Editing a minibinder against a bacterial carboxymuconolactone decarboxylase-like protein

The starting design is an 80-residue minibinder that lays its second helix across the target, a bacterial protein with a carboxymuconolactone decarboxylase-like domain. Structures and outcomes here are computed rather than measured, with each edit's effect inferred from a model of the complex.

Target sequence: MIQIKEQDIPPGYYEKLMVVENYLKEIPIEIGLLELIRLRVSQLNKCAYCVDMHHKELRNTGETELRLASLCVWQETPYFNEKERLILQFTEELTILKDHSIGQSLLDNLGRFFTKNEICQLTLAIAQINTWTRLMRAFSFTPGNYQVKNHHQ

Starting design: QSEEYRRKIRRALRELRRDMRRMRRNPGASSDDVFQFEFEFFFNHTDIFAGGDPELYSRVRSEFSDLSREVRDQSRRRSR

This is the structural model for those sequences.
């Protein structure tokens, strides 16, 4: 029975993935917004490890328990502002792909809050967490033990 | 490489060594726990490892591989 173990990870594997992650840590998008994206993708792609990690990371930004619990049904709540709702819609459309491209109305509305460069950065952040959720599921990572690290004091 | 970068490396390696000692002493630790710990270590230290020093990266990977083998061997002895 084949299971992916630590020793099976090819040389340079994590190093290559971390280049993009390091870039995303430096973009001008606030961390709470990035973690909101990451938690939502984790839910959509059913990655339990990723949900555990990004729930904890998002809570560490000062997020309320009600907003965290409601993210899976965000459309039916008044708890997310216009900017956040546009990002969540963009996240879902880039995660659950349909037979058409992103609607121009959504892009135009994103442009009210973000520059074109920032929309590219949001797109990359969404793509990157989609990659991670698939990898963590393929590697059978399990939730429960992740601890948020905070070295910026 | 800057003084700040070297300080980040030393801090990260001190944390790594502490956490590895904790895991070696944990009778419930498994090689799967080491696998997830390794990912989290790299994920939390992207500023050190993202396109930086491949010898440092390789050394850390080797240490995790050793830890994984050690934890697996300990678990096998306890289950026998």

The binder's Phe35, Phe39, Phe42 and Phe43 rest on a largely hydrophobic surface that includes target Ile9, Tyr14, Met18, Met53 and Phe141. The following loop and third helix add contacts alongside. Edits always refer to the binder, and each design is compared with the baseline, the best design so far.

Q: What does N44H+D53N do? Asn44, on the second helix, lies against target Lys149, and Asp53, in the loop, has no steady partner.

A: Predicted affinity increases, and this becomes the baseline. His44 keeps the Lys149 contact and adds packing and a hydrogen bond with target Tyr146, as a polar ring can. Asn53 only grazes target Glu15, though dropping a negative charge there may also help.

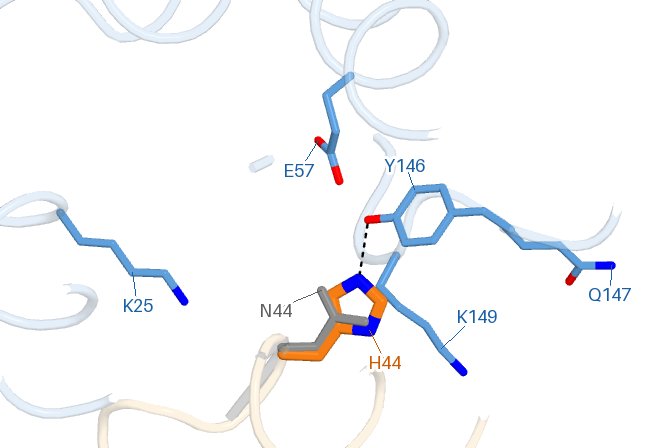
N44H near target Lys25, Glu57, Tyr146, Gln147 and Lys149, with the old side chain gray, the new one orange and target residues blue. In every panel, a dashed line is a polar contact in that particular model; the text counts only contacts that most of the models share.

Q: What about D32Q+R72E? Asp32, on the second helix, began in a salt bridge with target Lys5 but now has no steady contact. Arg72, on the third, brushes target Gln7.

A: Predicted binding is stronger, and both edits are kept. Gln32 hydrogen bonds to the backbone of target Phe139 and Ser140, while Glu72 forms a salt bridge with Lys5. Either could explain the gain.

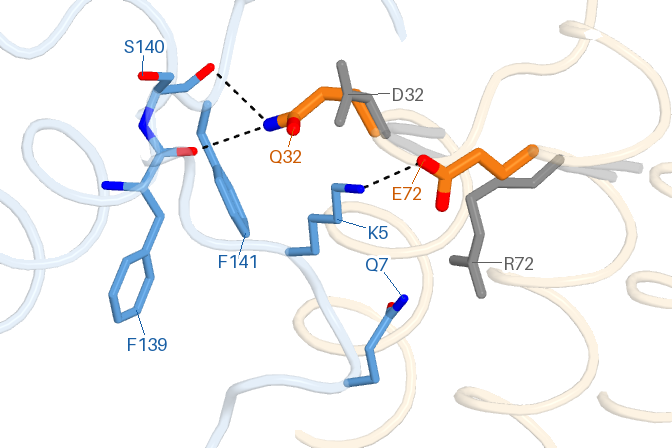
D32Q and R72E with target Lys5, Gln7, Phe139, Ser140 and Phe141.

Q: How does Q32R+H44N fare? It replaces Gln32, with its backbone hydrogen bonds, and His44, the partner of target Tyr146.

A: Predicted affinity is lower. Arg32 bonds to the backbone of target Ile4 and Phe139 but misses Ser140, and Asn44 loses Tyr146. Both changes may contribute, and the baseline stays.

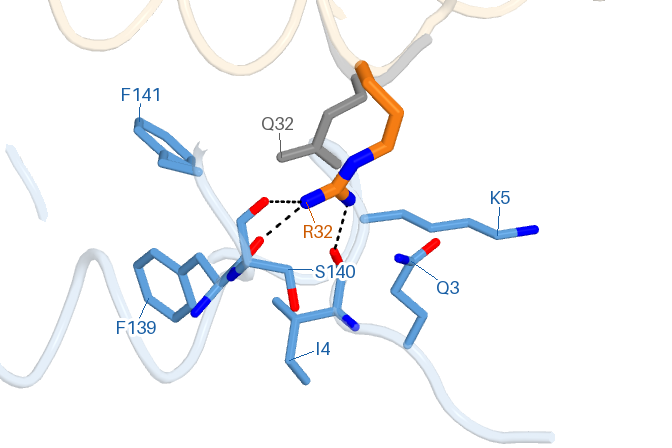
Q32R with target Gln3, Ile4, Lys5, Phe139, Ser140 and Phe141.

Q: What follows from E38K+F49A? Glu38 packs against target Tyr14 and Glu6, despite sharing the latter's charge. Phe49, in the loop, skims target Glu15 and Met18.

A: This is expected to be a much weaker binder. Lys38 gains a salt bridge with Glu6 but leaves Tyr14, and Ala49 touches Met18. Binder Phe39 loses target Tyr14 and Met53, so disturbed packing may outweigh the better charge match.

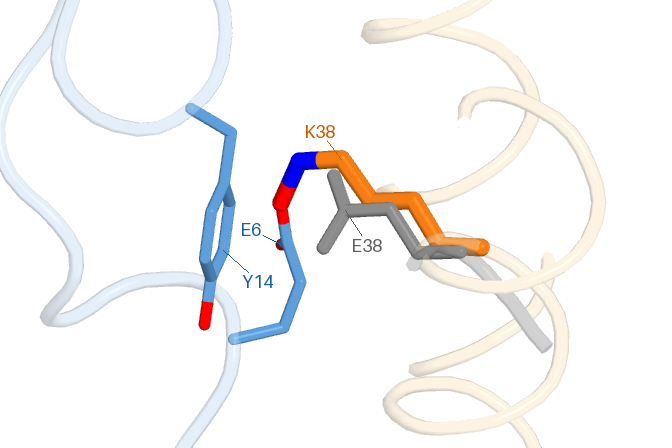
E38K with target Glu6 and Tyr14.

Q: And F35Y+H44Y? Phe35 nestles among target Ile4, Lys5, Glu6, Ile9, Phe139 and Phe141, while His44 meets Tyr146 and Lys149.

A: Predicted affinity decreases sharply. Tyr44 gains hydrogen bonds, including one to target Glu57. Tyr35, however, bonds to Tyr14 and leaves Ile4, Lys5, Ile9 and Phe139, and binder Gln32 loses its backbone bonds. The pocket may have no room for a hydroxyl.

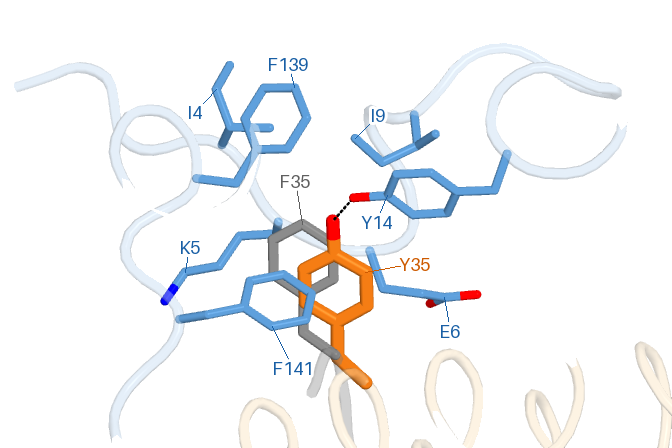
F35Y with target Ile4, Lys5, Glu6, Ile9, Tyr14, Phe139 and Phe141.

Q: What does E40Q+F43Y+S68A change? Glu40 hydrogen bonds to target Tyr49 and lies against Tyr146, Phe43 rests on Glu21 and Met53, and Ser68 bonds to Gln7.

A: Predicted affinity is about the same, so the baseline stands. Gln40 trades Tyr49 for the backbone of target Gln147, Tyr43 adds a backbone hydrogen bond with Lys25, and Ala68 gives up the Gln7 bond. Gains and losses may cancel.

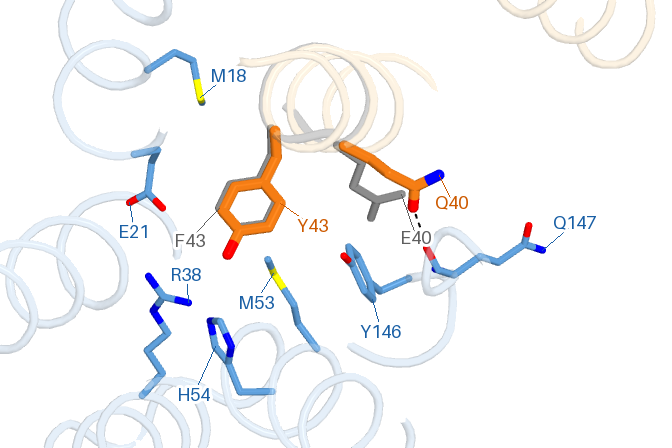
F43Y and E40Q with target Met18, Glu21, Arg38, Met53, His54, Tyr146 and Gln147.

Q: What happens with D33S+N53W? Asp33 only just reaches target Asn145, and Asn53 only just reaches Glu15.

A: The predicted effect is strongly negative, and the model cannot place the binder with confidence. Such light contacts do not explain this, though a bulky tryptophan could distort the loop.

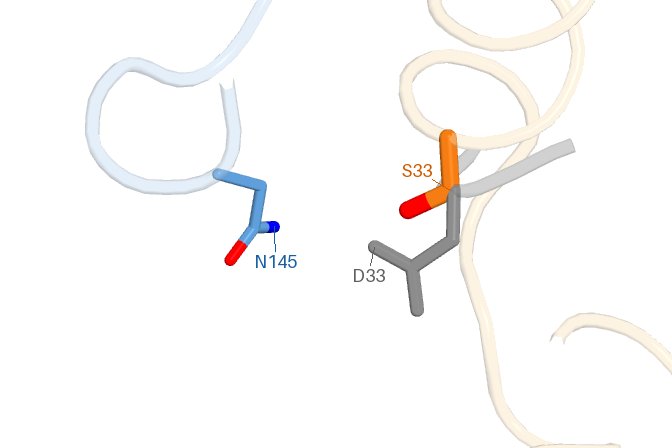
D33S with target Asn145.

Q: How about F35M+P54R? Phe35 fills the pocket by target Ile9 and Phe139, and Pro54, at the start of the third helix, grazes Glu15.

A: Predicted binding is weaker. Met35 stays in the pocket but loses Glu6 and Ile9. Arg54 lands near target Lys16, where like charges may repel.

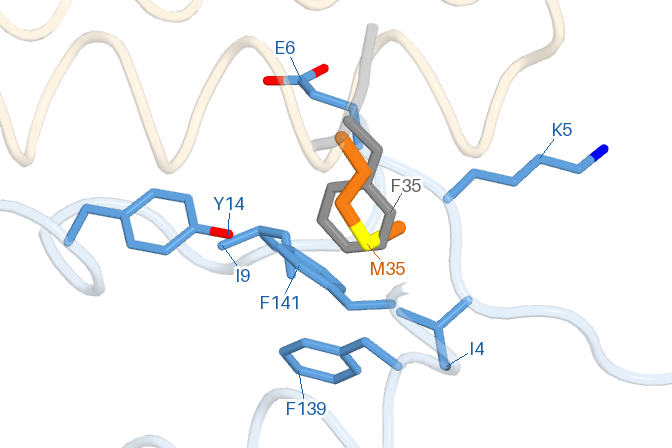
F35M with target Ile4, Lys5, Glu6, Ile9, Tyr14, Phe139 and Phe141.

Q: What of F35M+E40Q+F43Y? These replace the pocket's Phe35, Glu40 beside target Tyr49, and Phe43 over Glu21 and Met53.

A: Predicted affinity is essentially unchanged, and the baseline remains. Met35 now keeps all of phenylalanine's partners, Gln40 holds the Tyr49 bond, and Tyr43 adds target Met18 and Lys25. Methionine seems tolerable in this company, which casts some suspicion on Arg54 in the previous design.

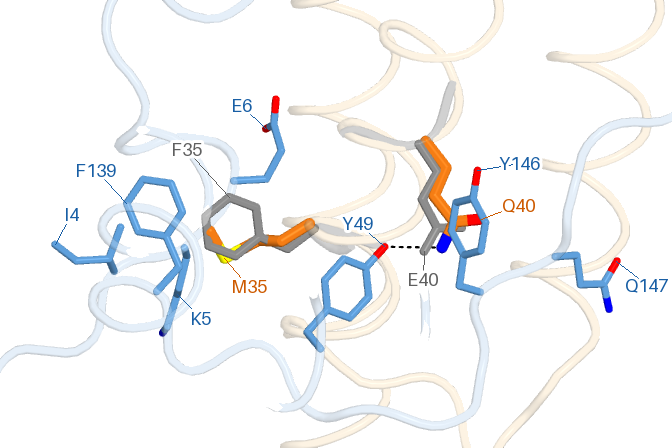
F35M and E40Q with target Ile4, Lys5, Glu6, Tyr49, Phe139, Tyr146 and Gln147.

Q: Where does F49E+F64T lead? Phe49 lightly touches target Glu15 and Met18, and Phe64, on the third helix, lightly touches Glu6.

A: Predicted affinity is far lower. Glu49 has no steady partner and Thr64 still skims Glu6, while binder Glu38 loses target Tyr14 and Phe39 loses Met53. The replaced rings may support the binder's own shape.

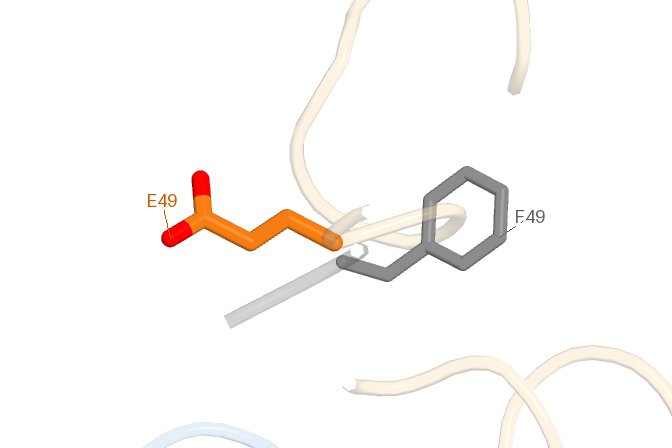
F49E, with no target residue near enough to be drawn.

Q: What does A50L+N53H+R61W bring? Ala50 sits on target Val19 and Asn22, and Asn53 brushes Glu15. Arg61 forms a salt bridge with Glu6, packs against Ile9 and bonds to its backbone.

A: Predicted binding is much weaker. Leu50 finds no new partners, His53 has no steady one, and Trp61 keeps only the Ile9 packing. Binder Tyr57 also leaves target Tyr14. Losing arginine's polar links is a plausible cause.

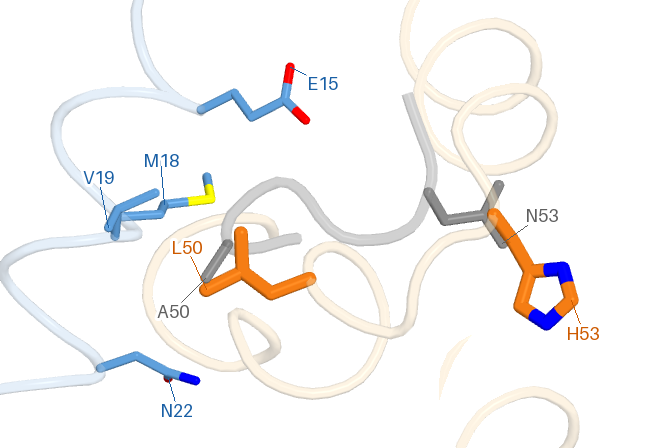
A50L and N53H with target Glu15, Met18, Val19 and Asn22.

Q: And F39M+F42Y+F49I? Phe39 is central, touching target Tyr14, Met18, Tyr49, Met53, Trp132, Met136 and Phe141. Phe42 covers Tyr14 and Met18, and Phe49 skims Glu15 and Met18.

A: Predicted affinity decreases. Tyr42 keeps the same partners and Ile49 packs against Met18, but Met39 retains only Tyr14, Trp132 and Phe141. A slim chain probably fills this broad site less well than a ring.

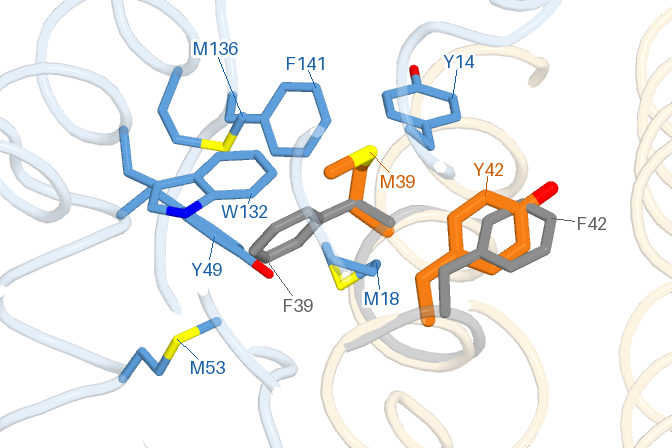
F39M and F42Y with target Tyr14, Met18, Tyr49, Met53, Trp132, Met136 and Phe141.

Q: How does R11P+F35V do? Arg11, on the first helix, has no steady target contact, while Phe35 reaches Ile4, Ile9 and Phe139 in its pocket.

A: The predicted effect is negative. Val35 falls short of those residues, keeping Lys5, Glu6 and Phe141. Pro11 stays clear of the target but could disrupt its own helix.

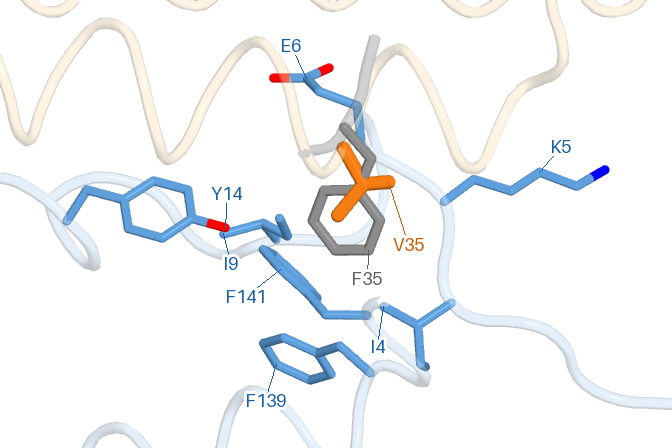
F35V with target Ile4, Lys5, Glu6, Ile9, Tyr14, Phe139 and Phe141.

Q: What about F35Q+F43Y+H44D? Phe35 occupies the pocket, Phe43 lies on target Glu21 and Met53, and His44 bonds to Tyr146.

A: This is expected to be a weaker binder. Tyr43 again adds Met18 and Lys25, but Gln35 holds only Glu6 and Phe141, and Asp44 loses Tyr146. A polar amide likely suits the greasy pocket poorly.

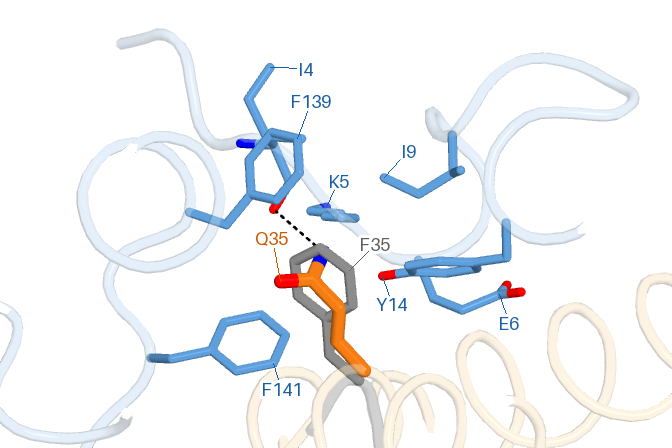
F35Q with target Ile4, Lys5, Glu6, Ile9, Tyr14, Phe139 and Phe141.

Q: What comes of F35V+R69H+E72D? Besides the pocket's Phe35, it changes Arg69, which lies against target Gln7, and Glu72, paired with Lys5.

A: Predicted affinity is lower. His69 and Asp72 preserve those contacts, while Val35 again misses Ile4, Ile9 and Phe139. An underfilled pocket is the likeliest reason.

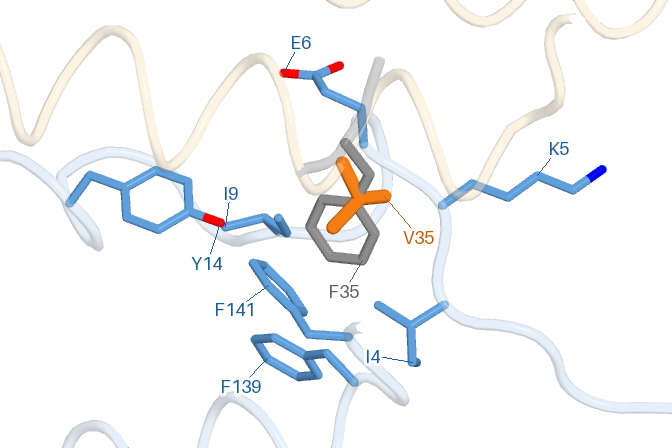
F35V with target Ile4, Lys5, Glu6, Ile9, Tyr14, Phe139 and Phe141.

Q: What does E38I+F42L do? Glu38 touches target Glu6 and Tyr14, and Phe42 touches Tyr14 and Met18.

A: Predicted affinity decreases steeply. Leu42 keeps its partners, but Ile38 leaves Tyr14 and binder Ser65 stops bonding to Glu6. As with Lys38, removing the charge clash comes with lost Tyr14 packing, which may matter more.

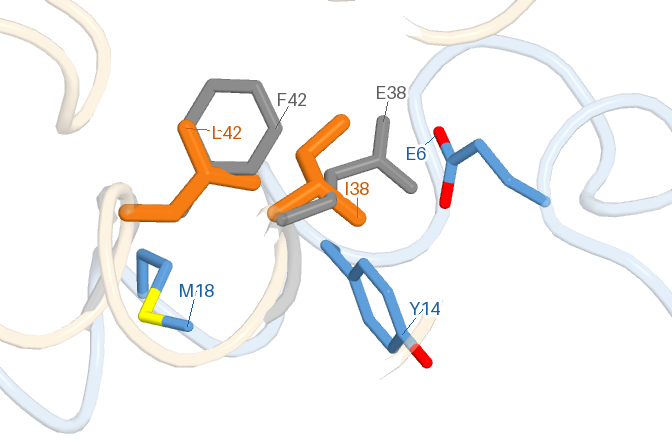
F42L and E38I with target Glu6, Tyr14 and Met18.

Q: How about R11Q+D33S+E40D? Arg11 has no steady partner, Asp33 grazes target Asn145, and Glu40 meets Tyr49 and Tyr146.

A: Predicted binding is weaker. Gln11 and Ser33 make no steady contact, and Asp40 keeps the Tyr49 bond. Binder Phe39 loses target Met18 and Ser68 loses Gln7, but the cause is unclear. Ser33 allows a pose here, hinting that Trp53 was the earlier problem.

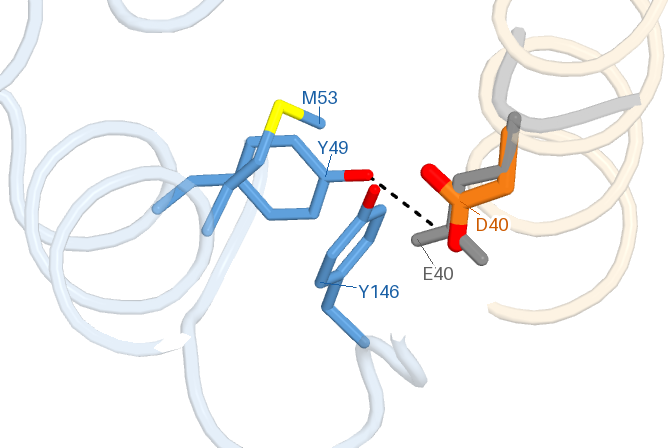
E40D with target Tyr49, Met53 and Tyr146.

Q: What happens with F43Y+I48V+S68A? Phe43 rests on target Glu21 and Met53, Ile48 in the loop has no steady partner, and Ser68 bonds to Gln7.

A: Predicted affinity is higher, and all three edits are kept. Tyr43 adds Met18 packing and a backbone hydrogen bond with Lys25, Val48 stays off the target, and Ala68 merely brushes Glu6. E40Q+F43Y+S68A was neutral, so keeping Glu40 or gaining Val48 may make the difference.

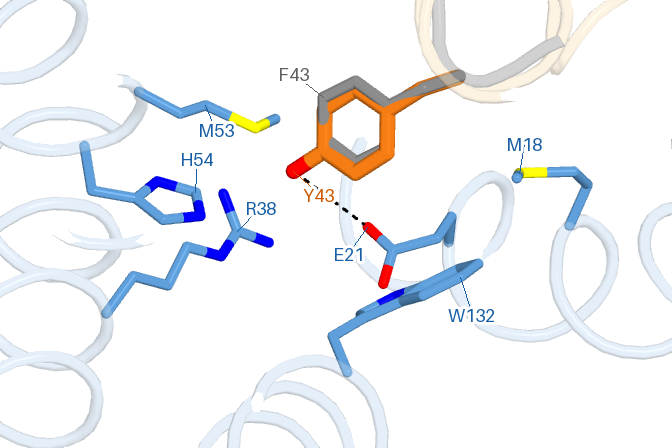
F43Y with target Met18, Glu21, Arg38, Met53, His54 and Trp132.

That design is the best overall. It carries D32Q+F43Y+N44H+I48V+D53N+S68A+R72E and is expected to be a much stronger binder than the start, with a confidently modelled interface.

Final design: QSEEYRRKIRRALRELRRDMRRMRRNPGASSQDVFQFEFEFFYHHTDVFAGGNPELYSRVRSEFSDLAREVEDQSRRRSR

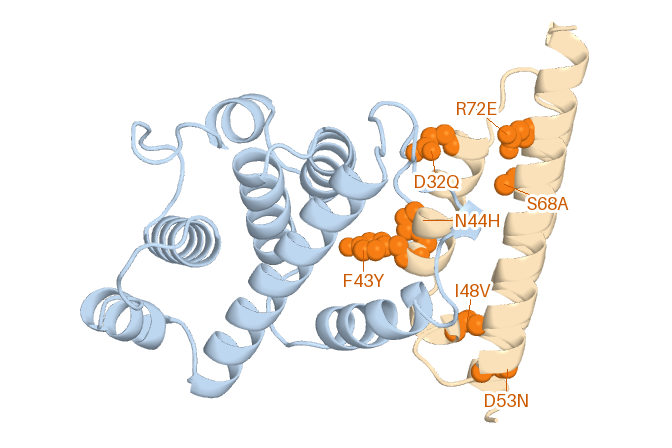
The final complex, with the target pale blue, the binder pale orange and side chains that differ from the start as orange spheres.

For this target, the predictions favor an aromatic core on the binder's second helix: Phe35 in the pocket by target Ile9 and Phe139, Phe39 in the broad site by Trp132, Phe42 over Tyr14 and Met18, and tyrosine or phenylalanine at 43. Methionine can sometimes serve at 35, whereas designs with valine, glutamine or tyrosine there fare worse.

Around that core, they favor polar side chains with specific partners: Gln32 for the target backbone at Phe139 and Ser140, Glu40 for Tyr49, His44 for Tyr146, Arg61 for Glu6 and Glu72 for Lys5. They argue against a bulky residue at binder position 53, a positive charge near target Lys16, and replacing binder Glu38 or Phe49 just because one looks mismatched and the other idle. Since these edits all came in groups, each single-position preference remains an inference.